The target is an AsnC family protein from Microbacteriaceae. Its binding site is a mostly helical surface rich in charged side chains.

Target sequence: MEKITASGERPRGTLEQLAETAAARRELEREESTLVRRARMEGFAWQAIADALGVSRQAVHKKHGKR

Starting minibinder, 92 residues: MSPEERLQKSLRELREKLRPFVAREIEAAKRKGRPSEDEFFENAGSFIEAEISAIAEATGFDFDEVWDRASPHFKEAVARFMKFKREFDAAQ

Predicted complex (target, then binder):
């Protein structure tokens, strides 16, 4: 599927758009890990972090806990 | 020494390590002329995680338990850097 835009640029194919989406998700995951670490250093309990993320305490601890 | 006594000793040692660590972060930020919260939290987080991992391994206590017991020291370190940043920004 290929067409030329008014600017002369071809729209990216579906797989390229998926890759871009995956890269954005990875960046957001990195930011989430950074903020979770920061919240822990600021003294927030795992439950408070879970509430902010909209997930269970078990889920956040499994994803971001060290043990 | 009991496991609890070893833990308390390690936590005191960690608190003593945090003070010069924060001082070095403050001096580095002064040299750069632009204190960054993100940079401080990244550096401090890496330092603290390594220290807590070492304490947990040496004492047999769980990582989260060691972390939670040390948390007042982390809050103190964070507060010290944030106070510096507020004063730096106000002087610009």
């Amino acid at each position: 599927m290929e067409k030329i835009t008014a600017s002369g640029e071809r729209p990216r194919g579906t797989l390229e758009q998926l890759a871009e989406t995956a890269a954005a998700r990875r960046e957001l995951e990195r930011e989430e890990s950074t903020l979770v670490r920061r919240a822990r250093m600021e003294g927030f309990a795992w439950q408070a972090i879970a509430d902010a993320l909209g997930v269970s305490r078990q889920a956040v601890h499994k994803k971001h806990g060290k043990r | 020494m009991s496991p609890e006594e070893r833990l308390q000793k390690s936590l005191r040692e960690l608190r003593e390590k945090l003070r010069p660590f924060v001082a070095r972060e403050i001096e580095a930020a002064k040299r750069k002329g632009r204190p960054s919260e993100d940079e401080f939290f990244e550096n401090a987080g890496s330092f603290i995680e390594a220290e807590i991992s070492a304490i947990a391994e040496a004492t047999g206590f769980d990582f989260d338990e060691v972390w939670d017991r040390a948390s007042p020291h982390f809050k103190e370190a964070v507060a010290r850097f944030m106070k510096f940043k507020r004063e730096f920004d106000a002087a610009q």

All structures and binding effects described here are computed and would need to be confirmed by experiment. Each design is compared with the baseline, the best design so far, and a substitution is carried forward only where stated.

Gly45Tyr changes a position in binder helix 2 where glycine only grazes target Arg37 and Met41. The design is expected to be a stronger binder and becomes the baseline. Tyr45 packs against both residues, probably filling space that glycine leaves empty. That appears to outweigh the loss of polar links from binder Glu42 and Glu49 to target Arg37, and of packing between binder Asp64 and target His61.

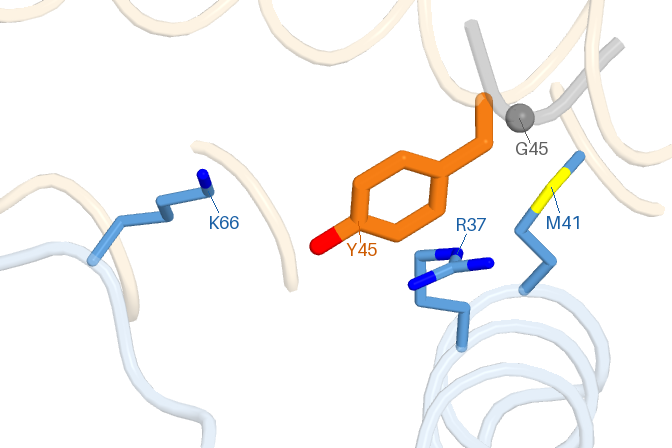
Gly45Tyr is shown with the old residue in gray, the new side chain in orange, and target Arg37, Met41 and Lys66 in blue. These views use one predicted model apiece and draw its polar contacts as dashes; a bond that most other predictions lack is treated as absent in the text.

Ala44Tyr replaces the neighboring alanine, which rests against target Met41. This design comes out far behind in the prediction. Tyr44 touches the same methionine and gains no other partner, so the ring may be too bulky for a space that accommodates a methyl group.

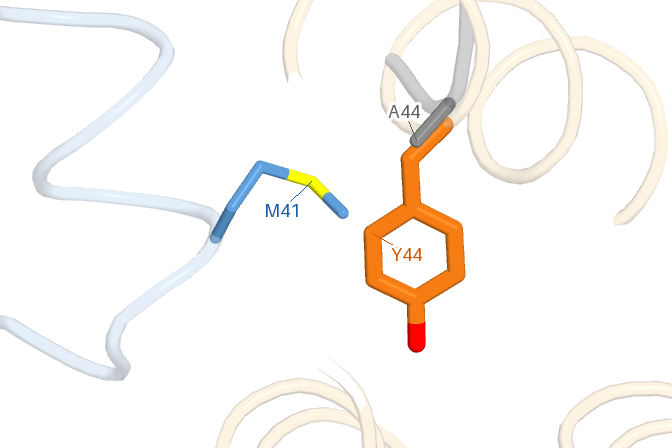
Ala44Tyr is shown beside target Met41.

In binder helix 3, Trp67Asp replaces a tryptophan that lies against target Arg40 and Met41 and hydrogen-bonds to the Arg40 backbone. The substitution is predicted to diminish binding greatly. The binder can no longer be placed reliably on the target, which suggests that the large indole ring is an anchor.

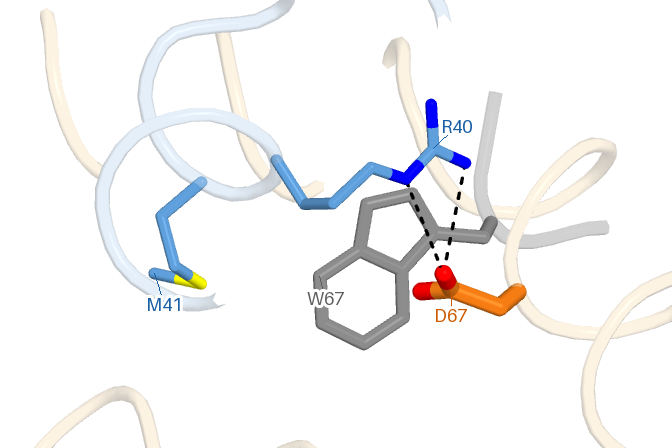
Trp67Asp is shown with target Arg40 and Met41.

Ser53Glu alters a helix 2 serine with no consistent target contact. Predicted binding is about the same. The glutamate only brushes target Lys66, apparently too loosely for the opposite charges to matter.

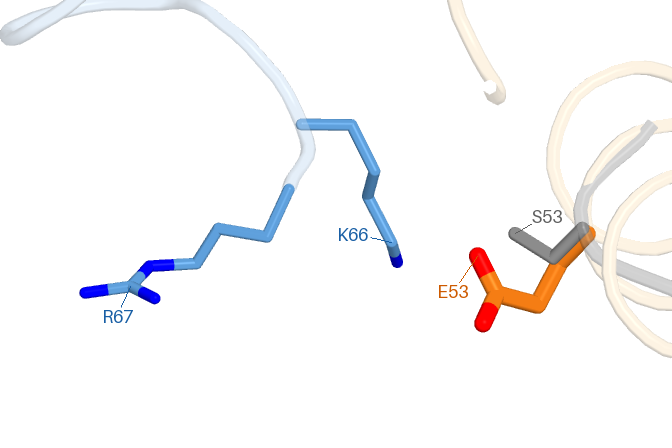
Ser53Glu is shown near target Lys66 and Arg67.

Phe74Asn exchanges a helix 3 phenylalanine that makes marginal contact with target Met41. The design comes out ahead in the prediction and is the new baseline. Asn74 touches Met41 just as lightly, but binder Lys75 now packs against target Gly43, and binder Val78 against target Met41. Removing the ring may let this part of the helix settle closer.

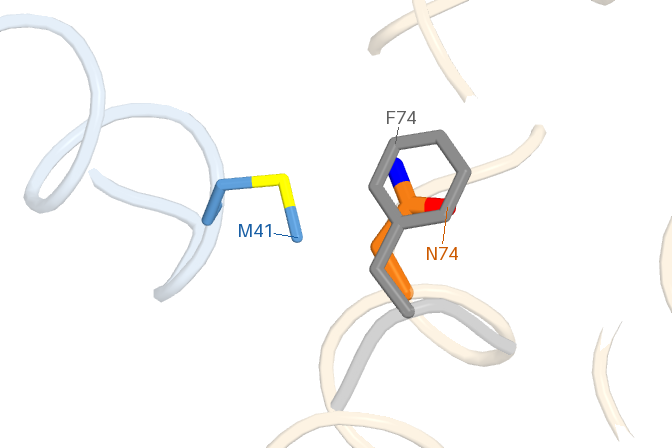
Phe74Asn is shown beside target Met41.

Trp67Glu returns to the tryptophan that covers target Arg40 and Met41 and bonds to the Arg40 backbone. The result is expected to be a weaker binder. Glu67 packs against Arg40 and forms a salt bridge with it, but lacks the Met41 contact and the backbone hydrogen bond. Elsewhere, binder Glu42 gains a salt bridge to target Arg37, while binder Glu37 loses its bridge to target Arg38. Charge pairing seems a poor replacement for the indole.

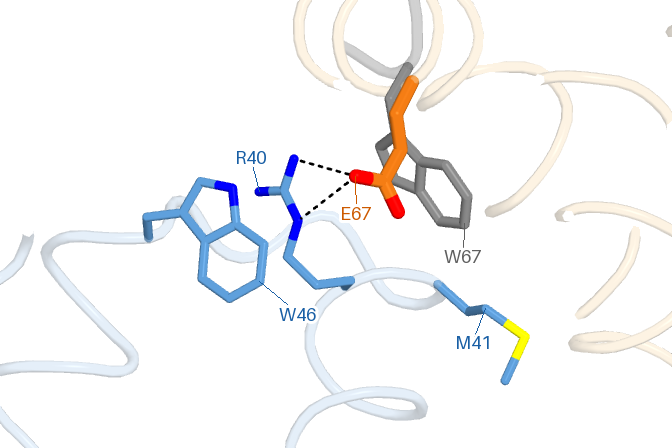
Trp67Glu is shown with target Arg40, Met41 and Trp46.

Lys75Tyr replaces a helix 3 lysine that lies along target Glu42 and Gly43. The substitution is expected to hurt. Tyrosine keeps the Glu42 contact but not the one with Gly43. A flexible, positive side chain probably suits this acidic helix end better than a neutral ring.

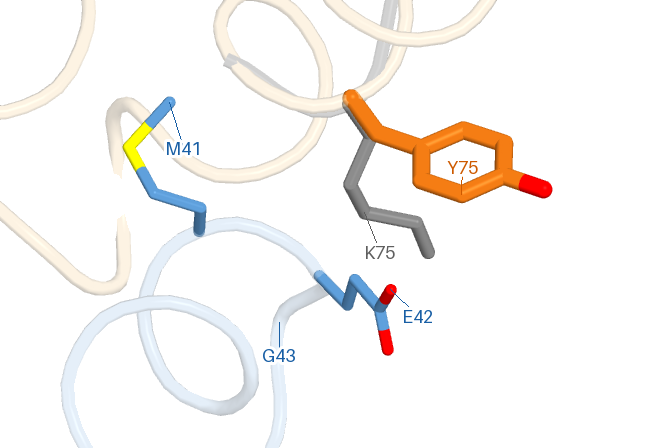
Lys75Tyr is shown with target Met41, Glu42 and Gly43.

Asp68Gln changes a helix 3 aspartate that forms a salt bridge with target Arg40. In the prediction, this design comes out behind. Glutamine finds no lasting partner on the target, suggesting that the negative charge is what makes this position useful.

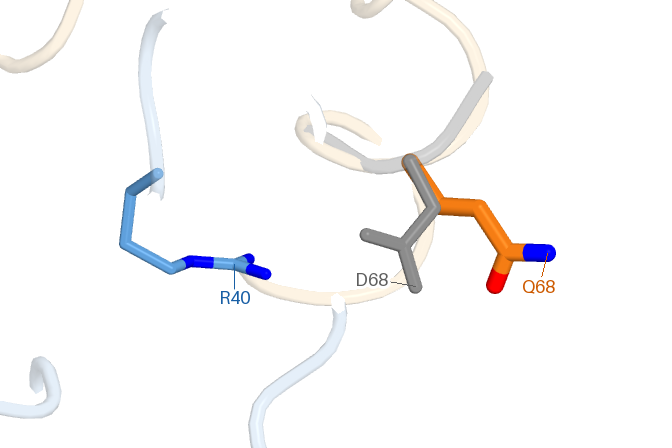
Asp68Gln is shown beside target Arg40.

Glu49Ala shortens a helix 2 glutamate that, in this baseline, only just reaches target Lys66. The prediction is essentially unchanged. Alanine has no persistent target contact, and there was probably little to lose.

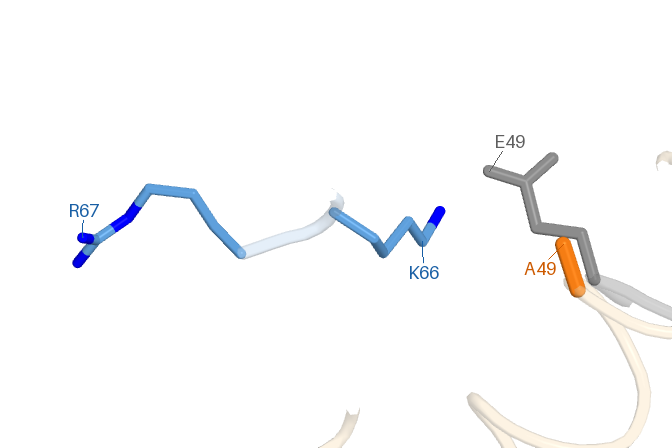
Glu49Ala is shown near target Lys66 and Arg67.

Tyr45Glu puts an acid in place of the tyrosine packed against target Arg37 and Met41. The design is expected to be a much weaker binder. Glu45 touches both residues and adds a salt bridge to Arg37, but binder Trp67 loses its hydrogen bond to the target Arg40 backbone. The likely costs are the missing ring surface and a charge placed beside nonpolar Met41.

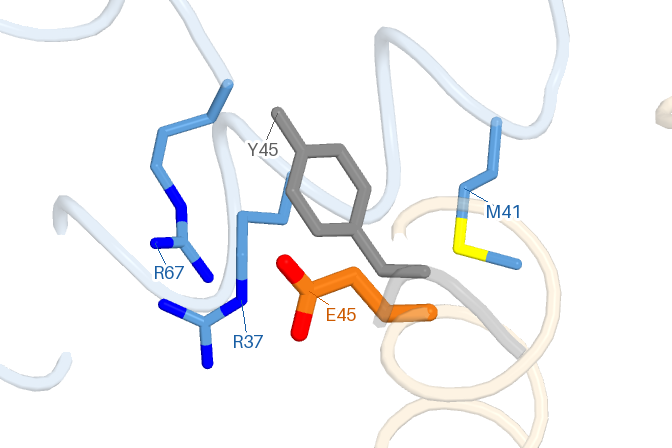
Tyr45Glu is shown with target Arg37, Met41 and Arg67.

Tyr45Asp substitutes a shorter acid for the same tyrosine over target Arg37 and Met41. It too is predicted to diminish binding sharply. Aspartate makes the same contacts as glutamate, salt bridge included, and the hydrogen bond from binder Trp67 again disappears. Together, the two acids suggest that broad, uncharged packing matters more here than pairing with the arginine.

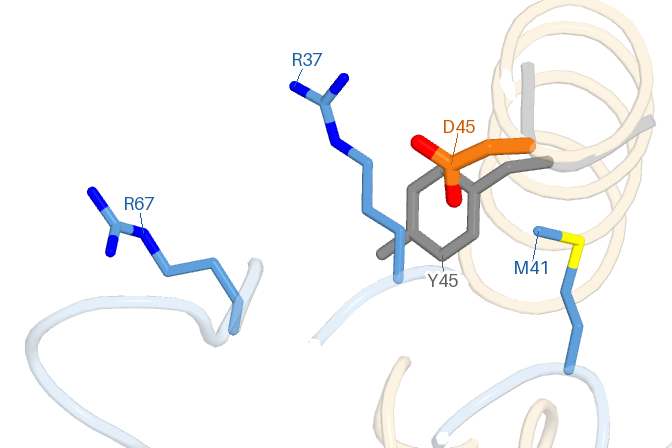
Tyr45Asp is shown with target Arg37, Met41 and Arg67.

Ile48Val trims one carbon from a helix 2 isoleucine in contact with target Met41. The substitution is predicted to boost binding and joins the baseline. Val48 keeps that contact, binder Asn74 now packs against Met41 as well, and binder Glu42 forms a salt bridge with target Arg37. The smaller side chain may allow a closer fit around the methionine.

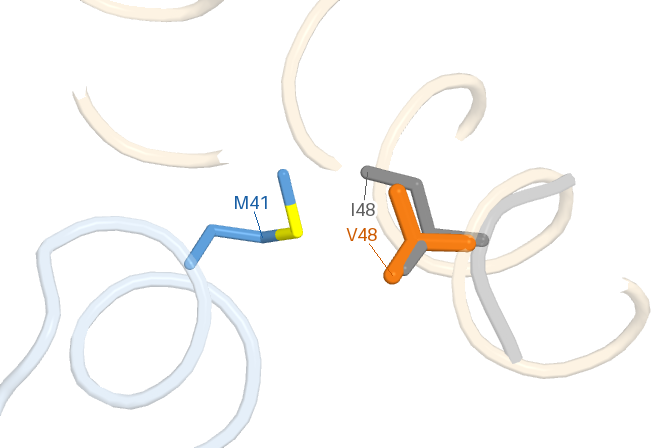
Ile48Val is shown beside target Met41.

Glu49Ala recurs on the new baseline, where the glutamate forms a salt bridge with target Lys66. The design again comes out about level in the prediction. Alanine gives up the bridge and makes no replacement contact, so this charge pair probably contributes little, as is common where water competes for both charges.

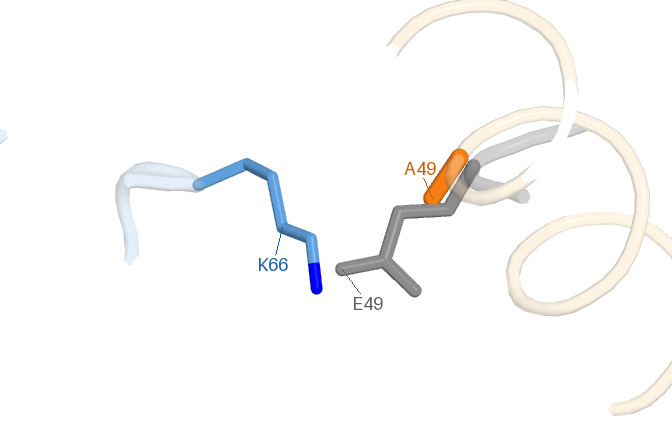
Glu49Ala is shown near target Lys66.

Asp62Ser changes a binder loop residue that has no regular contact with the target. It is expected neither to help nor to hurt. Serine also stays clear of the target, which probably explains the indifference.

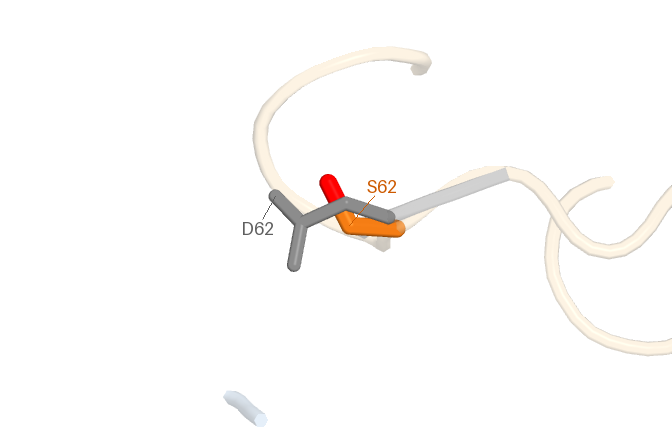
Asp62Ser is shown with no target residue close enough to draw.

Arg6Leu replaces an arginine in binder helix 1, away from the interface. Predicted binding holds roughly steady. Leucine does not engage the target either, so the loss of charge presumably goes unfelt at the site.

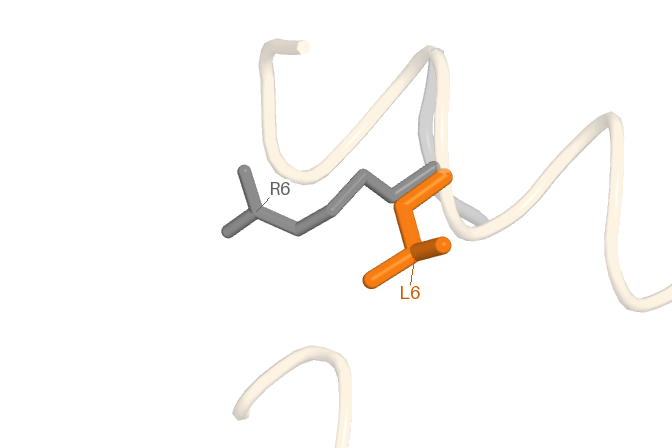
Arg6Leu is shown with no target residue nearby.

Asp64Gln alters a helix 3 aspartate that hydrogen-bonds to target Trp46 and His61 and also rests against His61. This design is expected to be a weaker binder. Gln64 keeps the Trp46 bond and the His61 packing, but hydrogen-bonds to target Arg40 instead of His61. Binder Phe63 meanwhile shifts from target Lys66 to Arg67. The short, charged aspartate may match the local geometry better.

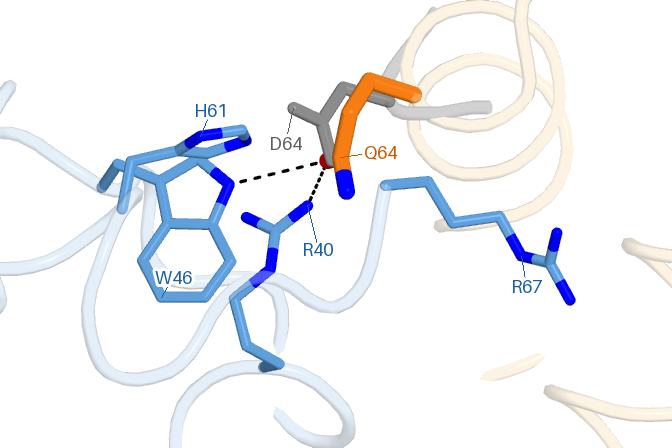
Asp64Gln is shown with target Arg40, Trp46, His61 and Arg67.

Met82Leu exchanges a helix 3 methionine that lacks a stable target contact. The prediction shows little change. Leucine likewise finds no partner, and the salt bridge from binder Glu49 to target Lys66 disappears, consistent with that pair being dispensable.

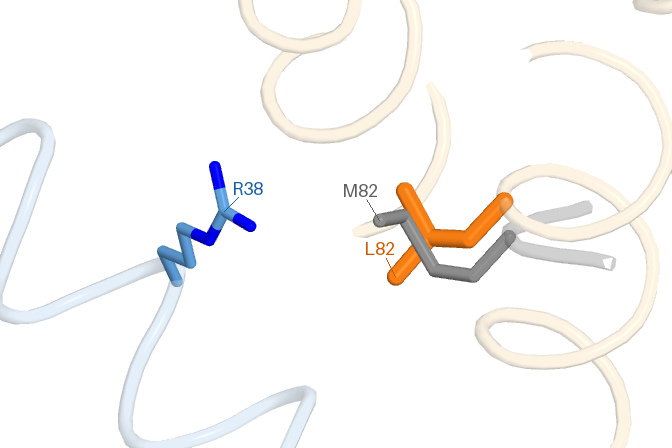
Met82Leu is shown near target Arg38.

The best design overall carries Gly45Tyr + Ile48Val + Phe74Asn. It is expected to be a much stronger binder than the starting design, and its interface is predicted with confidence.

Final sequence: MSPEERLQKSLRELREKLRPFVAREIEAAKRKGRPSEDEFFENAYSFVEAEISAIAEATGFDFDEVWDRASPHNKEAVARFMKFKREFDAAQ

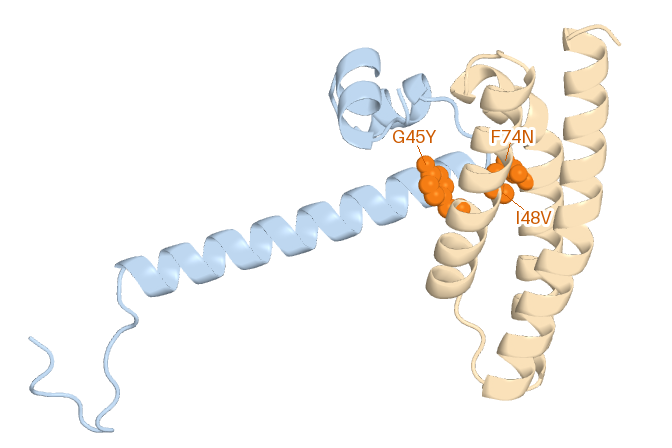
The final complex is shown with the target in pale blue, the binder in pale orange, and the side chains changed by Gly45Tyr + Ile48Val + Phe74Asn as orange spheres.

The predictions favor a binder that surrounds target Met41 with well-fitted, uncharged side chains, here Phe41, Tyr45, Val48, Trp67, Asn74 and Val78. Large aromatic rings are preferred at binder positions 45 and 67, where they also lie against target Arg37 and Arg40, respectively. Smaller residues do better nearby: alanine over tyrosine at 44, valine over isoleucine at 48, and asparagine over phenylalanine at 74.

Around this core, the predictions favor binder Asp64 facing target Trp46 and His61, binder Asp68 paired with target Arg40, and binder Lys75 along target Glu42 and Gly43. Binder Glu37 and Glu42 pair with target Arg38 and Arg37, although their contribution is untested, and binder positions 6, 49, 53, 62 and 82 tolerate the substitutions tried. The changes to avoid, as modelled, are tyrosine at 44 or 75, glutamine at 64 or 68, and an acid in place of the ring at 45 or 67, even when it offers a salt bridge to a target arginine.